# A minibinder against a DUF4286 domain-containing protein

The starting design is a 79-residue minibinder that lays a strand and a helix against the β-sheet of its target, a DUF4286 domain-containing protein. Every structure and outcome described here is a computed prediction, not an experimental result.

Target sequence: MILYNTTYSVADEVAADWLRWMKRFFLPAVMATELPVSHKILRLLTELDNGGTTYSVQLDFTTMADYAAYQQYHADALRERIQHRFGNQFISFDTLLEEA

Starting design: MSLVLVELKETGDEVEFTFEMAERRGDVRVRVRARITVPKSMPPGEVEKRLANAEKLIEIIVDFLVKQVQERLRRRRRR

In silico complex, binder last:
Amino acid sequence: MILYNTTYSVADEVAADWLRWMKRFFLPAVMATELPVSHKILRLLTELDNGGTTYSVQLDFTTMADYAAYQQYHADALRERIQHRFGNQFISFDTLLEEA
Amino acid sequence: MSLVLVELKETGDEVEFTFEMAERRGDVRVRVRARITVPKSMPPGEVEKRLANAEKLIEIIVDFLVKQVQERLRRRRRR
Repeated sequence: MILYNTTYSVADEVAADWLRWMKRFFLPAVMATELPVSHKILRLLTELDNGGTTYSVQLDFTTMADYAAYQQYHADALRERIQHRFGNQFISFDTLLEEA
Repeated sequence: MSLVLVELKETGDEVEFTFEMAERRGDVRVRVRARITVPKSMPPGEVEKRLANAEKLIEIIVDFLVKQVQERLRRRRRR
């Protein structure tokens, strides 16, 4: 099992819009690739000095090959949809975890 | 946390820093990729603050995710 997490720090004024758009449009599109087997989105409750709202968007993949196919064929296009909609109103980073 | 600068890319009026880290915490392997973009005009002190804030956030998230994966592994082993 591979956990692929993307952390988003989203400007407070658009955070509700961002979350709704992610749930209604982005995550369904991610799951339609049929590569991740599950997803979860969490809001970080810990206060930070970044002035934004932080979300963890998690995808589970059964194998590294499924993760690699997702990255190779779909991830850039899906990220571009977020970038097109919300531009400079968020920053993000990804974290990949696997059983050692 | 040992984030390593692996790429610096300039586009127009911006600079993008790419940092990576790989670490093993018990039975979990972790890889982080962080791409942080700043304007070329940003003062060096402000760039430093932004990178430090990003590192703090990364540490919090990695700790949280590692614990989440370790809990999943514990549940699987109990079955």

The binder's third strand runs along the edge of the sheet, where R29, R31 and R33 make backbone hydrogen bonds with target E98, L96 and D94. In the preceding loop, D27 extends this pairing to target A100. The helix covers the face of the sheet: L57, I58 and I61 gather around target F93, F64 rests on target L42, and L65 and V69 join the strand's V28 and V30 around target L97. Farther along, R72 and R76 form salt bridges with target D60 and E99.

Each variant is built on, and compared with, the best design so far, called the reference. All substitutions are in the binder.

## The paired strand and the helix core

For D27N+V28H+R76N, predicted binding to the target shows a loss relative to the reference. N27 lacks the backbone bond to target A100, H28 leaves target L97, and N76 gives up the salt bridge to target E99. Binder R29 also loses its backbone bond to target E98, and new contacts from R33 to target Q71 and D94 do not compensate. The strand pairing appears to fray, although no single substitution can be blamed.

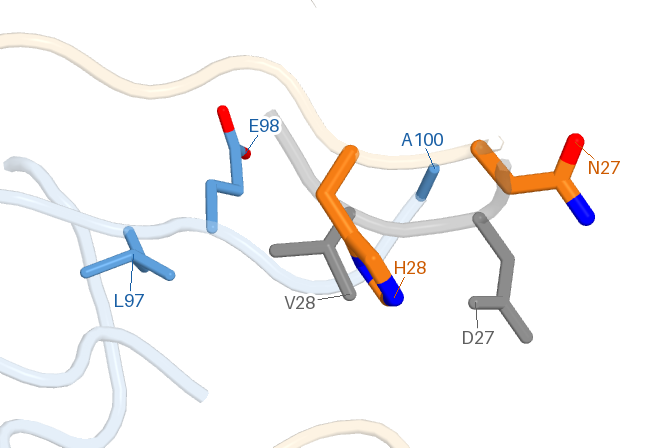
V28H and D27N are shown near target L97, E98 and A100, with old side chains in gray, new ones in orange and target residues in blue. Here and below, any dashes link polar atoms that lie close in one sampled model; the description keeps to bonds found in a majority of the models.

With I58L, the binder is predicted to underperform the reference. Either side chain rests on target F93, so the contacts do not explain the loss. Isoleucine branches closer to the backbone than leucine and may fit the ring better.

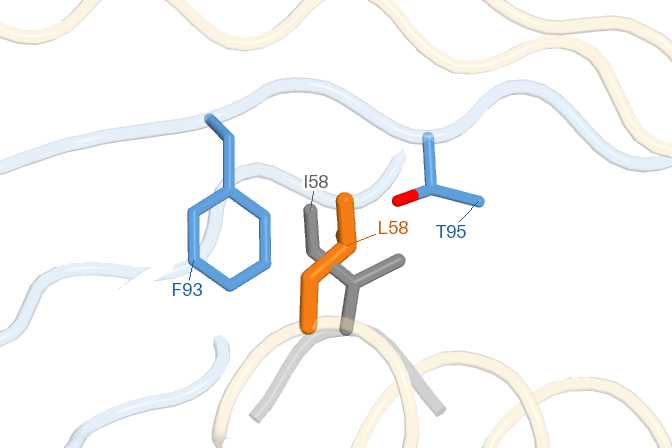
I58L is shown beside target F93 and T95.

The modelled affinity of R31L+R33H+I61M probably stays level with the reference. L31 and H33 keep the bonds to target L96 and D94, which use only main-chain atoms, and L31 still lies against target L96. Flexible, nonpolar M61 meets target T7, L44 and F93, as isoleucine does. The substitutions are not retained.

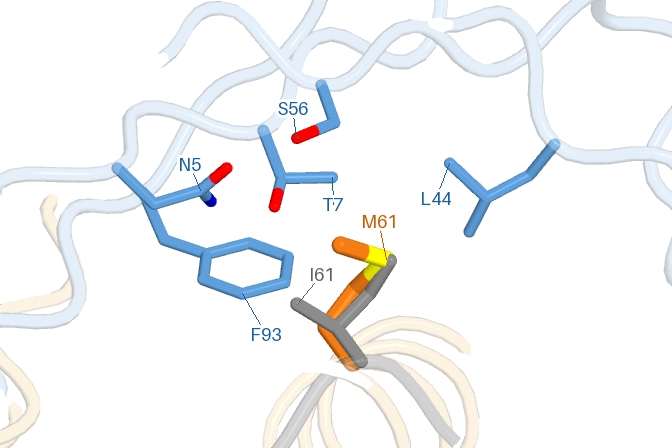
I61M is shown among target N5, T7, L44, S56 and F93.

Against the target, I61V is predicted to perform better than the reference. The shorter valine keeps target T7 and F93 but releases target L44, which binder F64 now reaches. Removing one carbon may let the helix settle more comfortably on the sheet. This variant becomes the reference.

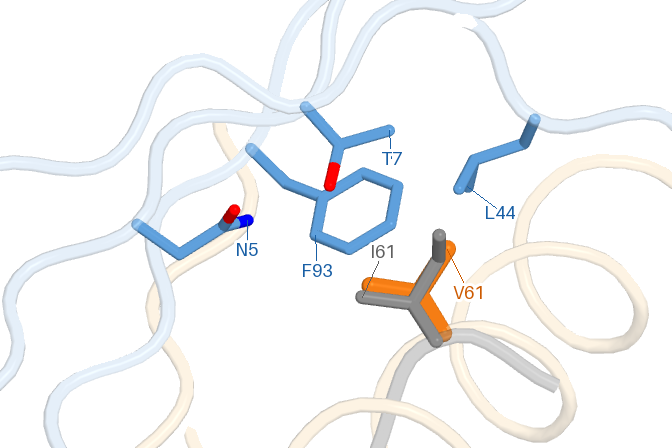
I61V is shown with target N5, T7, L44 and F93.

## The binder's sheet and the hydrophobic face

For E7A, computed binding shows parity with the reference. Position 7 lies on the binder's first strand, where neither glutamate nor alanine makes lasting contact with the target. Its charge appears dispensable, and the reference is unchanged.

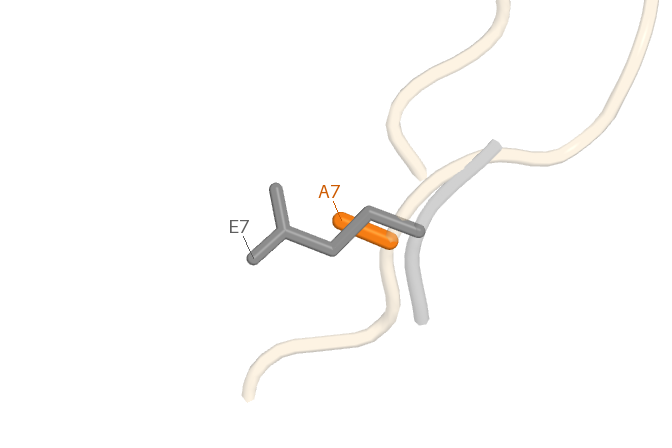
E7A is shown with no target residue close enough to be drawn.

With R31Q, the binder is expected to underperform the reference. Glutamine preserves both the backbone bond and the packing with target L96. Binder R24 loses contact with target A100, but the contacts at the substituted position offer no explanation.

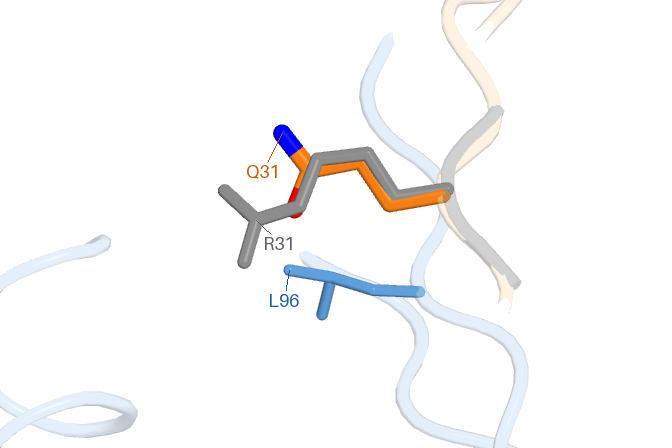
R31Q is shown next to target L96.

The predicted affinity of G26Y+V30D+L65S probably sinks far below the reference. The variant cannot be placed reliably on the target, so only the former contacts can be interpreted. In the reference, G26 grazes target A100, V30 touches target L97, and L65 covers target N5, T95 and L97. A charged aspartate and a small polar serine plausibly disrupt this largely nonpolar patch, while tyrosine may strain the loop. These effects cannot be separated.

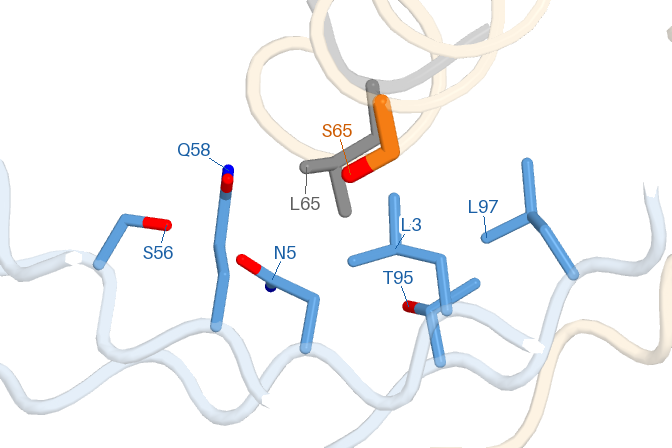
L65S is shown with target L3, N5, S56, Q58, T95 and L97.

Against the target, F64P is modelled to perform worse than the reference. Phenylalanine spans target L42 and L44, whereas proline holds neither. Proline also lacks the amide hydrogen needed within a helix, so distortion may add to the lost packing. A new salt bridge from binder R35 to target D76 does not offset the loss.

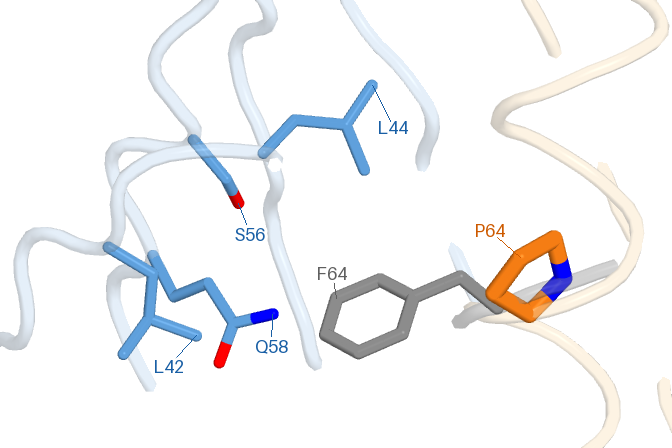
F64P is shown facing target L42, L44, S56 and Q58.

For R33L, predicted binding matches the reference, which stays in place. Leucine keeps the backbone bond to target D94, suggesting that the pairing does not need arginine here. The contact between binder R24 and target A100 disappears again, so its loss need not be costly.

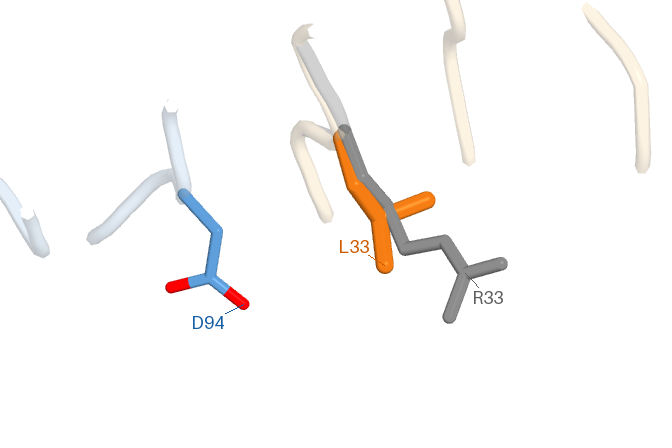
R33L is shown opposite target D94.

With E16P, the binder is predicted to underperform the reference by a wide margin. Neither residue engages the target steadily from this site on the second strand. Elsewhere, K56 gains contact with target L48, while R24 and R35 move away from target A100 and R79. These shifts hardly account for so large a loss; more likely, proline disturbs the binder's own sheet.

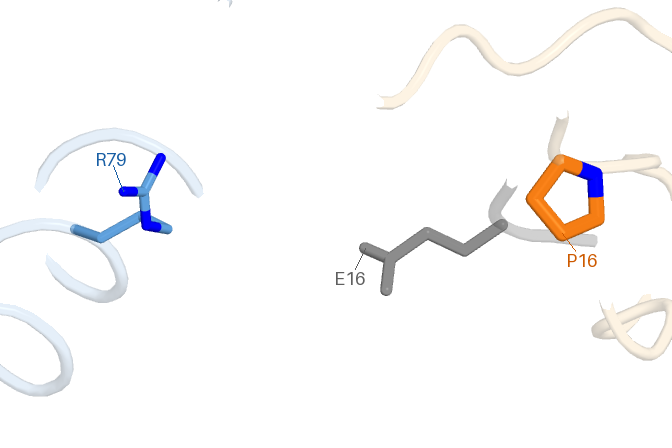
E16P is shown with target R79.

## The helix ends and the sheet edge

The computed affinity of R31E+L73M probably falls below the reference. E31 keeps its backbone bond to target L96 but no longer packs against it, while M73 touches target E99 as leucine does. Binder R24 and F64 also lose target A100 and L44, respectively. Glutamate may be ill suited to an edge bearing acidic target D94 and E98, although its effect is not isolated.

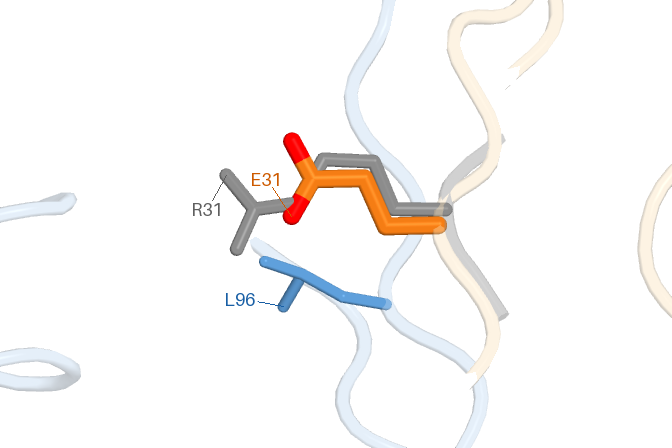
R31E is shown beside target L96.

Against the target, L57S+F64Y is expected to perform far worse than the reference. S57 still reaches target L48 but loses target F93. Y64 only brushes target L42 and Q58, where phenylalanine covers target L42 and L44. Both substitutions bring a hydroxyl to the helix's nonpolar face, and either could contribute to the loss.

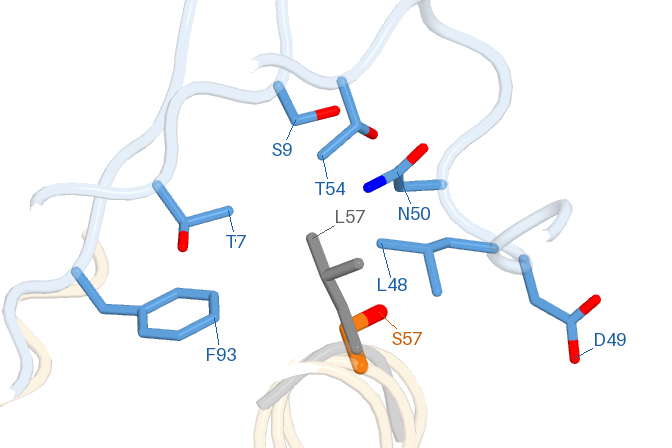
L57S is shown among target T7, S9, L48, D49, N50, T54 and F93.

For R76H, modelled binding shows parity with the reference, and the substitution is not kept. Histidine loses the salt bridge to target E99 without gaining another partner. This ion pair near the helix end therefore seems to contribute little, which points to the substitutions at 27 and 28 as the likelier source of the loss in D27N+V28H+R76N.

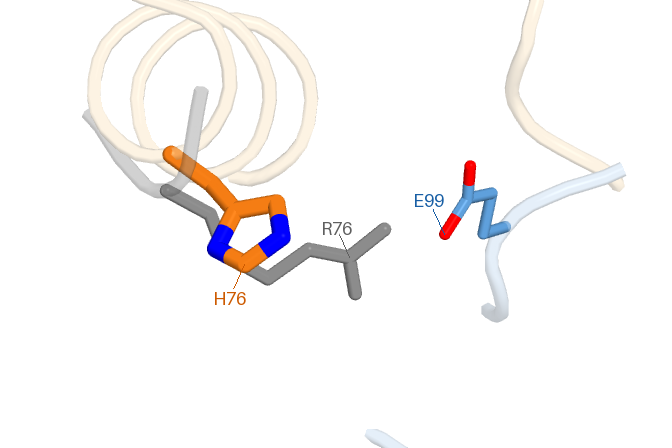
R76H is shown near target E99.

With R33H+L73M, the binder is predicted to outperform the reference. H33 keeps the backbone bond to target D94 and M73 stays against target E99, while R24 and V61 lose target A100 and T7, respectively. These contacts do not explain the gain. Each substitution has appeared in a combination that brought no improvement, and neither is tested alone, so the credit belongs to the pair. Both join I61V in the new reference.

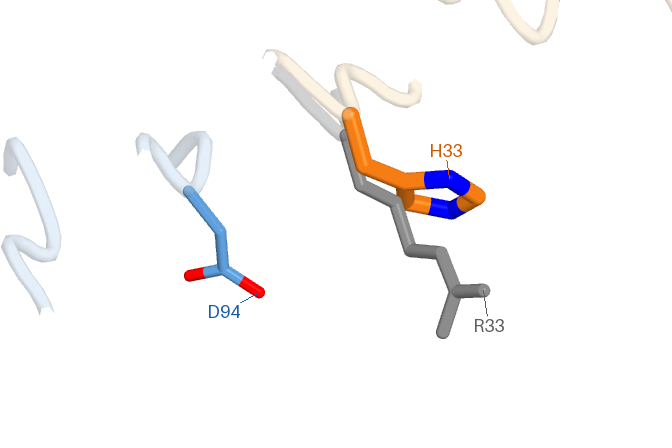
R33H is shown opposite target D94.

## The surroundings of target F93 and L97

The predicted affinity of A34K+R35Y probably drops far below the reference. K34 still touches target F93, and Y35 lies against target R79 and D94, where arginine only grazes target S92. Binder E16 gains a salt bridge to target R79 and L57 reaches target T54, but F64 loses target L44. Fitting a long, charged lysine into alanine's place beside the ring may cost more than the added contacts return, though tyrosine could share the blame.

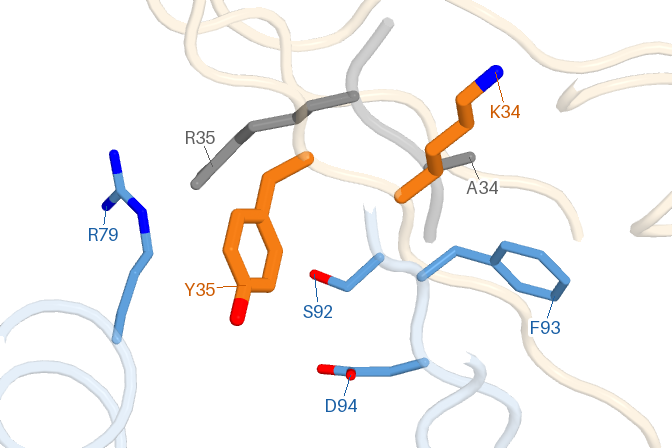
R35Y and A34K are shown with target R79, S92, F93 and D94.

Against the target, T37P+E48R+A54V is computed to perform better than the reference. Strand position 37 and helix position 48 make no lasting target contact before or after. Unlike alanine, V54 lightly touches target I91, and nearby L57 gains target T54. A small extension of the hydrophobic face is a plausible cause, but effects on the binder's fold cannot be excluded. All three substitutions are carried forward.

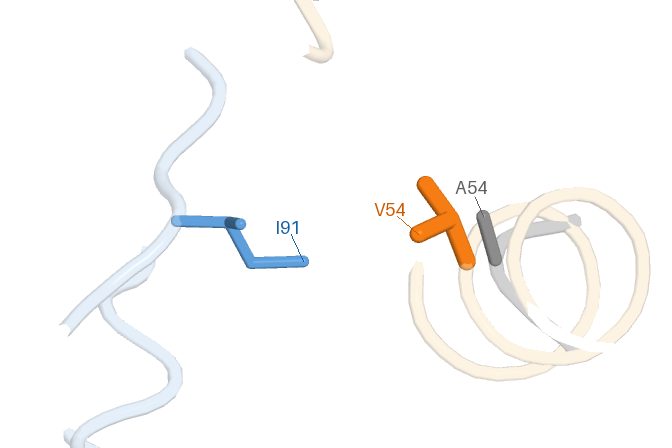
A54V is shown near target I91.

For V28K, predicted binding shows a loss relative to the reference. Lysine leaves target L97 and only skims target E98 and A100. The backbone bonds from D27 and R29 disappear, and V69 loses target L3, although R72 gains a salt bridge to target E99. The resemblance to the variant containing V28H suggests that valine anchors this end of the paired strand.

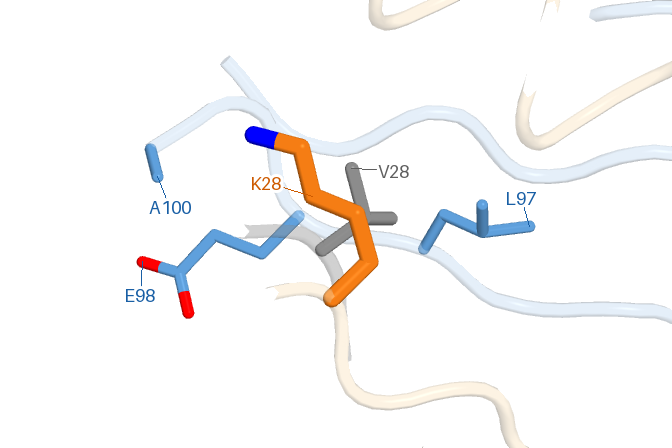
V28K is shown with target L97, E98 and A100.

## The interface as a whole

The best design carries R33H+T37P+E48R+A54V+I61V+L73M. It is predicted to bind far better than the starting design, and its interface is modelled with confidence.

Final design: MSLVLVELKETGDEVEFTFEMAERRGDVRVRVHARIPVPKSMPPGEVRKRLANVEKLIEIVVDFLVKQVQERMRRRRRR

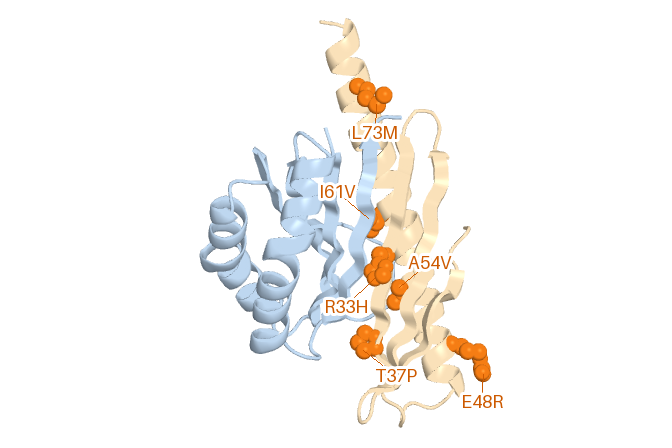
The final complex is shown with the target in pale blue, the binder in pale orange and the side chains that differ from the start as orange spheres.

The predictions favor a binder that pairs the backbone of positions 27, 29, 31 and 33 with target A100, E98, L96 and D94. Between these bonds sit compact nonpolar side chains: V28 and V30 on target L97, V32 on target T95, and A34 on target F93. Position 33 accepts arginine, leucine or histidine. Position 31 seems to prefer arginine, or possibly leucine, to glutamine or glutamate.

On the helix, they favor a closely fitted hydrophobic face, with L57, I58 and V61 around target F93, F64 over target L42 and L44, and L65 and V69 on target L97. Shape appears to matter, since isoleucine is preferred to leucine at 58 and valine to isoleucine at 61. The salt bridge from R76, by contrast, appears optional.

The predictions argue against lysine at 28 and proline at 16 or 64, although proline at 37 is accommodated. With less certainty, because the evidence comes from combined substitutions, they also argue against charged or polar side chains at 30, 34, 57, 64 and 65.